Designing a minibinder against a DUF2141 domain-containing protein

A phenylalanine in a largely hydrophobic loop was the most distinctive residue of the site on this target, a DUF2141 domain-containing protein from Novosphingobium sp. PC22D.

Target sequence: MNKYLAAPAAAIVALGLATSAPAAAQYRQEIRNDMSKCTRGSSSAVMVTVDGIKNSIGPVRVQAYNATSGEWLKKGKWLKRIEVPAKAGTMTFCLPVPGPGNYAIAVRHDANDNGDTDITIDGGGMSNNPSITIFNLGKPSYTKTAFPVGDGVKSIRIQMKYM

Starting 85-residue minibinder: QDFPFPPFDEDEPVEVILDKFFELLLKRLGIKNPEELEKKFEELKRKILKIYEEDKDGGESEGEYERLFREFMGEAEEYAKKENQ

That residue, target Phe135, lay against the binder's third helix, while nearby Ile134 and Leu137 also met helical side chains. The binder's N-terminal loop reached across to target Arg61, Arg81 and Arg108. The structures were modeled, so every effect on binding is a prediction, not a measurement. Each variant was built on the incumbent, the best design so far, and compared with it. All swaps were in the binder.

1. Glu10→Ser with Glu12→Ile left predicted binding about the same. In the N-terminal loop, position 10 gave up packing with target Lys75 and a salt bridge to Arg81, and rested on Leu73 instead. Position 12 stayed peripheral. Neither swap was kept.

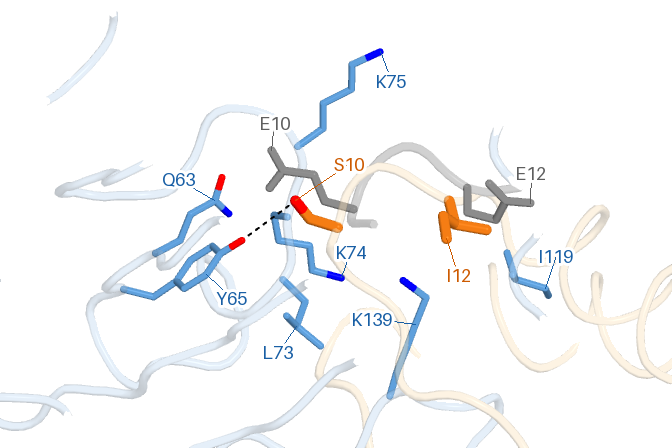
Glu10→Ser and Glu12→Ile, with old side chains gray, new ones orange and target residues, including Leu73, Lys75 and Lys139, blue. In every panel, a dashed line is a polar contact in that particular model; the text goes by what most predictions agree on, which may be fewer bonds.

2. Asp9→Ser, Glu12→Pro and Leu24→Arg made no clear difference to predicted binding and were dropped. Position 9 lost its salt bridges to target Arg61 and Arg108, while binder Pro12 gained packing and a backbone hydrogen bond with target Lys139, perhaps compensating. Arg24, in the binder's first helix, found no lasting partner.

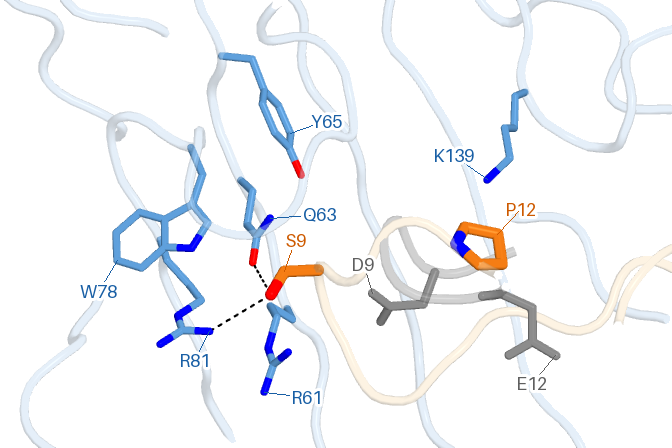
Asp9→Ser and Glu12→Pro near target Arg61, Gln63 and Lys139, with the old binder laid onto the new pose.

3. Glu10→Gln gave a better predicted binder, which became the incumbent. The pose shifted, and position 10 left target Lys75 and Arg81 to lie against Leu73 and Met126. It hydrogen-bonded to the backbone of target Val107 and, through its own backbone, to Lys139. A neutral amide probably suited these partly nonpolar surroundings better than a carboxylate.

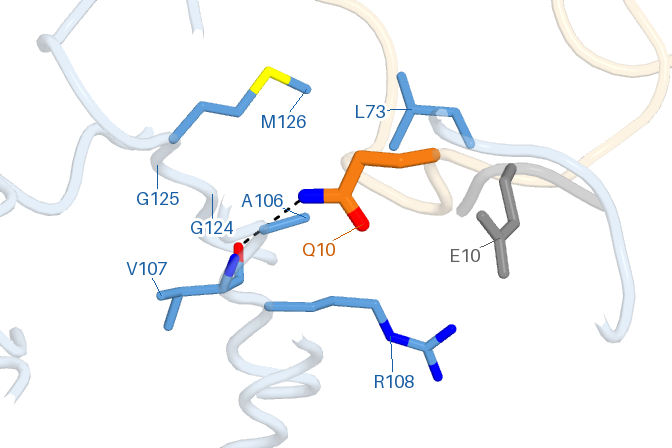
Glu10→Gln near target Leu73, Val107 and Met126, with the old binder laid onto the new pose.

4. With Gln10→Met, predicted binding held level, so glutamine stayed. Methionine traded the earlier contacts for packing against target Arg61, Gln63, Ala106, Val107 and Arg108. The amide's hydrogen bond thus seemed replaceable, and a long, uncharged side chain may have mattered more.

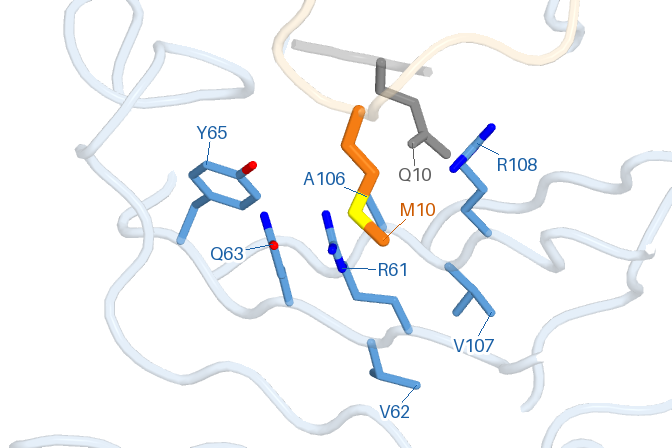
Gln10→Met beside target Arg61, Gln63, Val107 and Arg108.

5. Pro4→Thr with Phe69→Arg was predicted to diminish binding sharply and was discarded. The loop proline had touched target Met163, and the third-helix phenylalanine had covered Ile134, Phe135 and Leu137. The variant could not be placed reliably. A charge facing that hydrophobic patch was a plausible cause, though neither swap was tested alone.

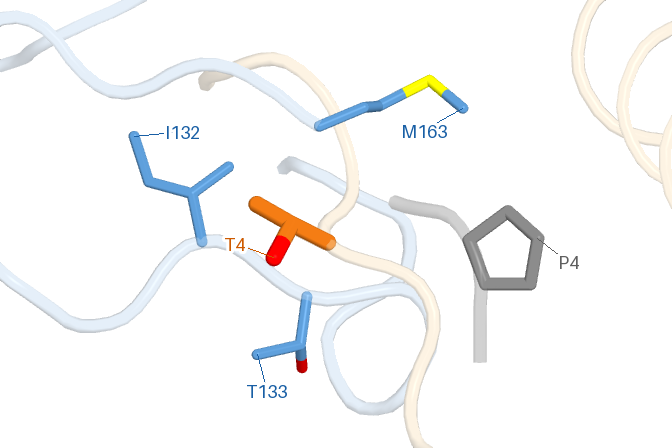
Pro4→Thr near target Ile132, Thr133 and Met163, with the variant laid onto the earlier pose.

6. Phe3→His had little effect on predicted binding and was not retained. The phenylalanine had only grazed target Ile134, whereas histidine leaned on Phe135. This end of the binder's loop appeared to accept either ring.

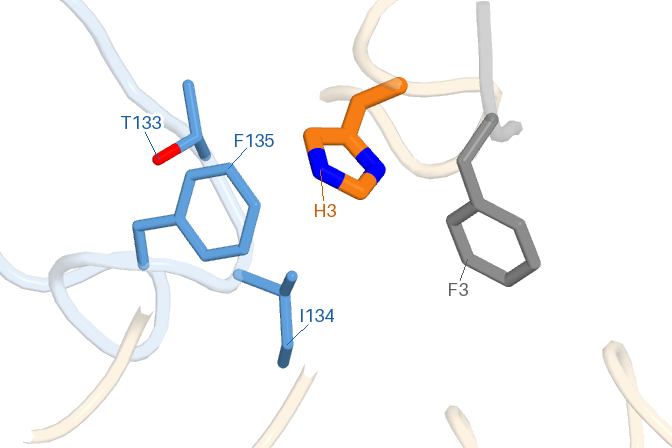
Phe3→His beside target Thr133, Ile134 and Phe135.

7. Phe8→Met, Tyr52→Phe and Phe69→Tyr produced a far poorer predicted binder, and the incumbent stood. Position 8 came away from target Gly123 and Gly124. Positions 52 and 69 kept their partners, but binder Arg70 and Met73 lost target Phe135. An added hydroxyl against the hydrophobic patch, or the missing ring at position 8, might have been responsible.

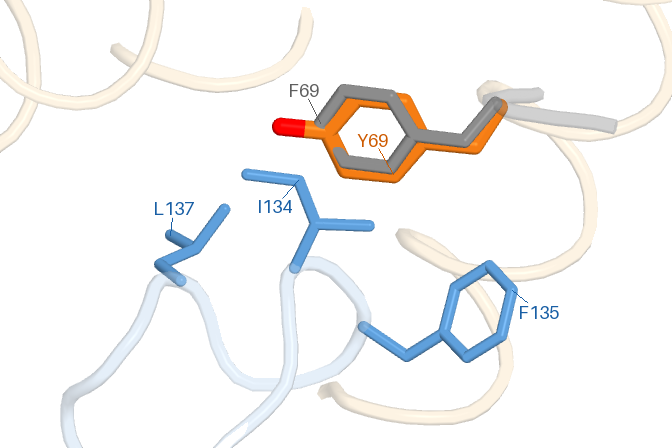
Phe69→Tyr beside target Ile134, Phe135 and Leu137.

8. Predicted binding was stronger with Asp11→Glu and Phe69→Ile, and both were carried forward. Binder Glu11 kept target Leu73 and Lys75, added Lys74, and hydrogen-bonded to target Tyr65 and the Gly76 backbone. Binder Ile69 held target Ile134 and Phe135 but lost Leu137. Glutamate's extra reach looked the likelier source of the gain, although it was not isolated.

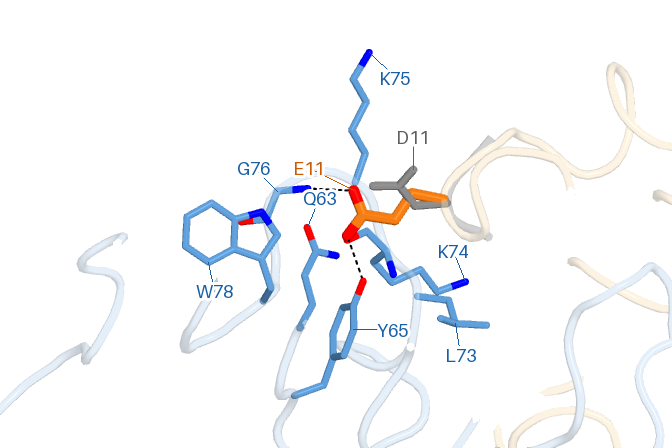
Asp11→Glu among target Tyr65, Leu73, Lys74, Lys75 and Gly76.

9. Gly59→Glu left predicted binding essentially unchanged and was set aside. This loop position went from brushing target Ser141 to hydrogen-bonding with Thr143. The new bond may have offered little over bonding to water.

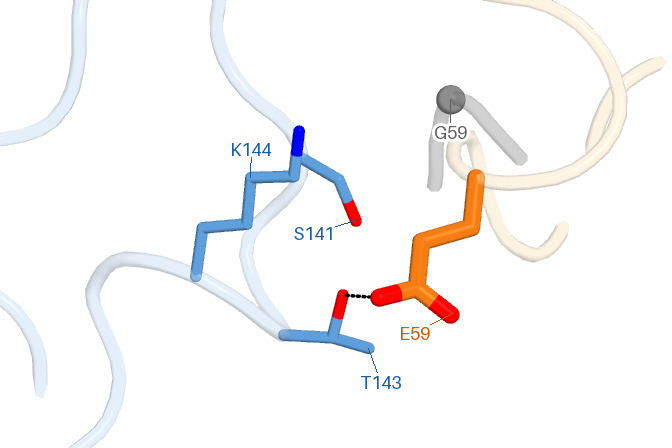
Gly59→Glu near target Ser141, Thr143 and Lys144.

10. After Phe5→Leu, Phe8→Leu and Glu11→Gly, predicted binding was much weaker, and none was kept. Position 5 retained target Ile134 but lost Thr133 and Gly138, the latter now met by binder Leu8. Glycine removed position 11's hydrogen bonds, and neighboring Gln10 let go of target Arg61, Val107 and Met126. The loop had plausibly lost an anchor, though any of the swaps could have contributed.

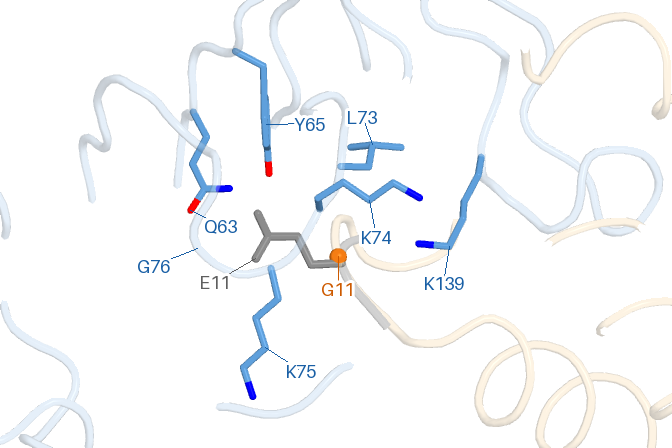
Glu11→Gly near target Tyr65, Leu73, Gly76 and Lys139.

11. Val14→Leu with Tyr65→Met was predicted to diminish binding greatly, so the incumbent remained. In the first helix, Leu14 still met target Leu137 and Lys139, but binder position 65, in the third, lost its hold on Leu137. Binder Gln10 and Glu11 also lost hydrogen bonds to target Arg61, Val107 and Gly76, despite a new one to Gln63. Extra bulk or the missing ring may have unsettled the fit.

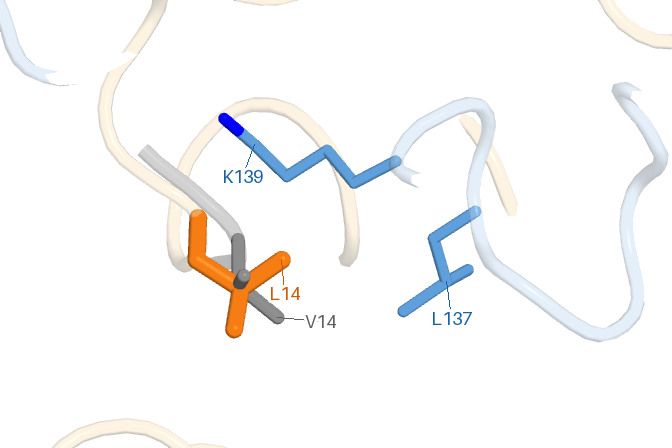
Val14→Leu beside target Leu137 and Lys139.

12. Phe5→Met yielded a comparable predicted binder and was not adopted. Packing moved from target Thr133, Ile134 and Gly138 to Ile132 and Thr133, suggesting that a flexible hydrophobic chain could stand in for the ring.

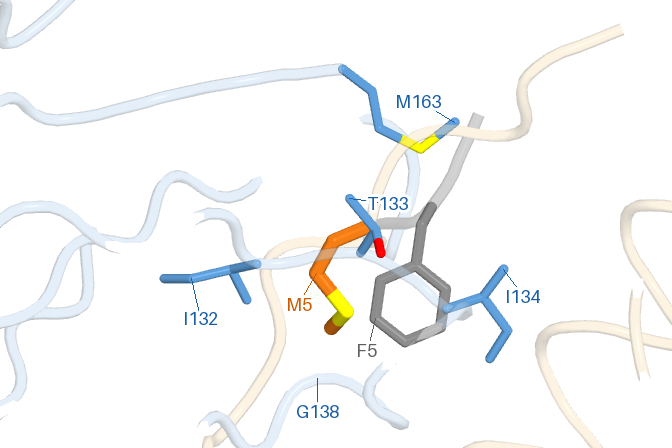
Phe5→Met beside target Ile132, Thr133, Ile134 and Gly138.

13. Lys27→Leu did not appreciably move predicted binding, and lysine stayed. Neither side chain at this first-helix position made sustained contact with the target, which probably explained the indifference.

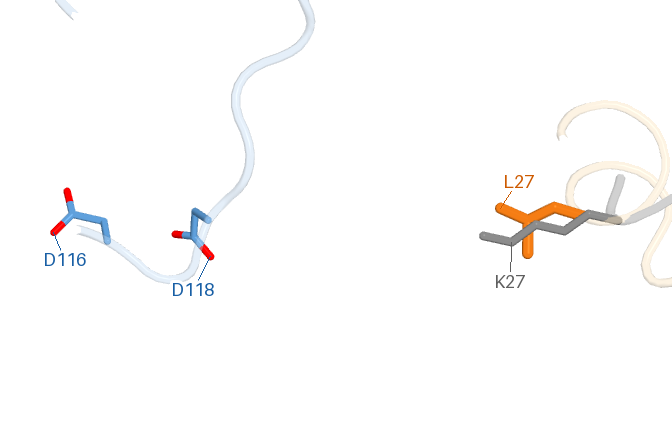
Lys27→Leu with target Asp116 and Asp118.

14. Predicted binding was similar with Phe8→Gln and Gly59→Ile, which were dropped. Position 8 only skimmed target Arg108 before and after. Binder Ile59 gained packing with target Thr143, possibly offset by polar contacts lost elsewhere with target Arg61 and Ser141.

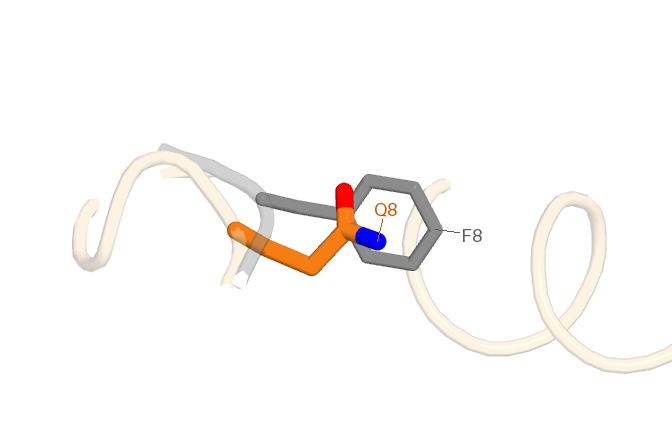
Phe8→Gln, with no target residue close enough to be drawn.

15. Pro7→Gly, Gly58→Thr and Ile69→Phe were together predicted to boost binding, and this variant became the incumbent. The restored Phe69 regained target Leu137, while binder Thr58 stayed marginal. Position 7 largely released target Asp122, Gly123 and Gly124, and binder Phe8 gained a backbone hydrogen bond to target Arg108. Fuller hydrophobic coverage and a loop free to resettle could both have helped.

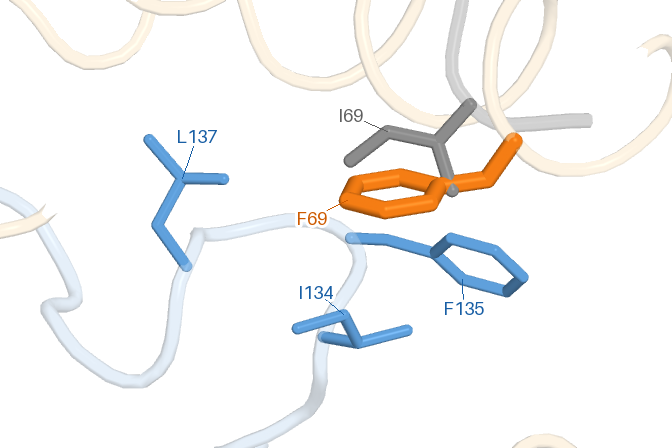
Ile69→Phe beside target Ile134, Phe135 and Leu137.

16. Glu11→Lys with Glu62→Asn made a much poorer predicted binder, which was rejected. The pose changed. Position 11 lost its hydrogen bond to target Tyr65 and its packing with Leu73 and Lys74. Position 62, in the third helix, lost target Asn136 and a salt bridge to Lys144. Removing acids and adding a positive charge probably clashed with this lysine-rich surface.

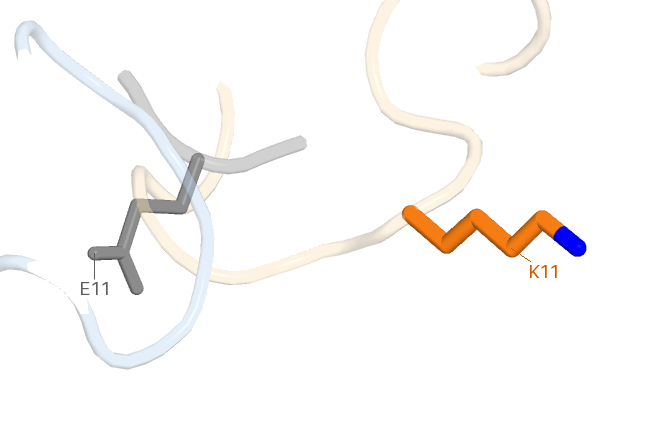
Glu11→Lys, with the old binder laid onto the new pose and no target residue close enough to be drawn.

The best design overall was variant 15, which carried Pro7→Gly, Glu10→Gln, Asp11→Glu and Gly58→Thr, with position 69 back at phenylalanine. Its predicted binding was far stronger than the starting design's, and its interface was modeled with confidence.

Final sequence: QDFPFPGFDQEEPVEVILDKFFELLLKRLGIKNPEELEKKFEELKRKILKIYEEDKDTGESEGEYERLFREFMGEAEEYAKKENQ

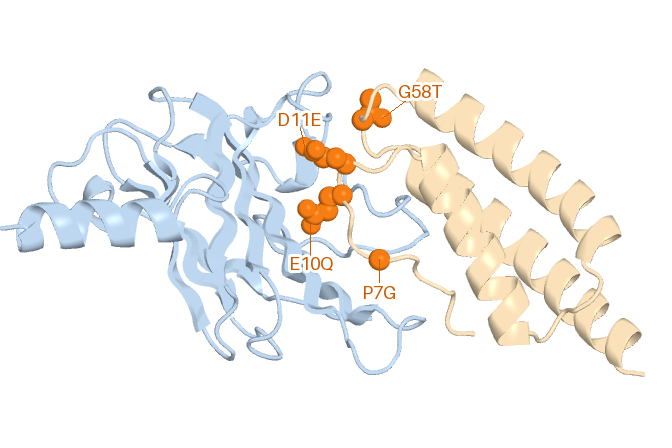
The final complex, with the target pale blue, the binder pale orange and side chains that differ from the start as orange spheres.

The predictions favored a hydrophobic cradle for target Ile134, Phe135 and Leu137. Binder Phe69 spanned that patch, supported by Phe3, Phe5, Val14, Phe21, Ile48, Tyr52 and Tyr65. Isoleucine was also tolerated at 69, as were histidine at 3 and methionine at 5.

They also favored a well-anchored binder loop, with a long, uncharged residue at 10 and glutamate at 11, reaching target Tyr65 beside Leu73 and Lys74. In the best design, binder Phe8 lay across target Asp122 to Gly124, and binder Glu62 paired with target Lys144.

The binder changes to avoid were arginine or tyrosine at 69, glycine or lysine at 11, loss of the acid at 62, and leucine at 14 paired with methionine at 65. Each large predicted loss came from combined swaps, so blame on any single residue remained an inference.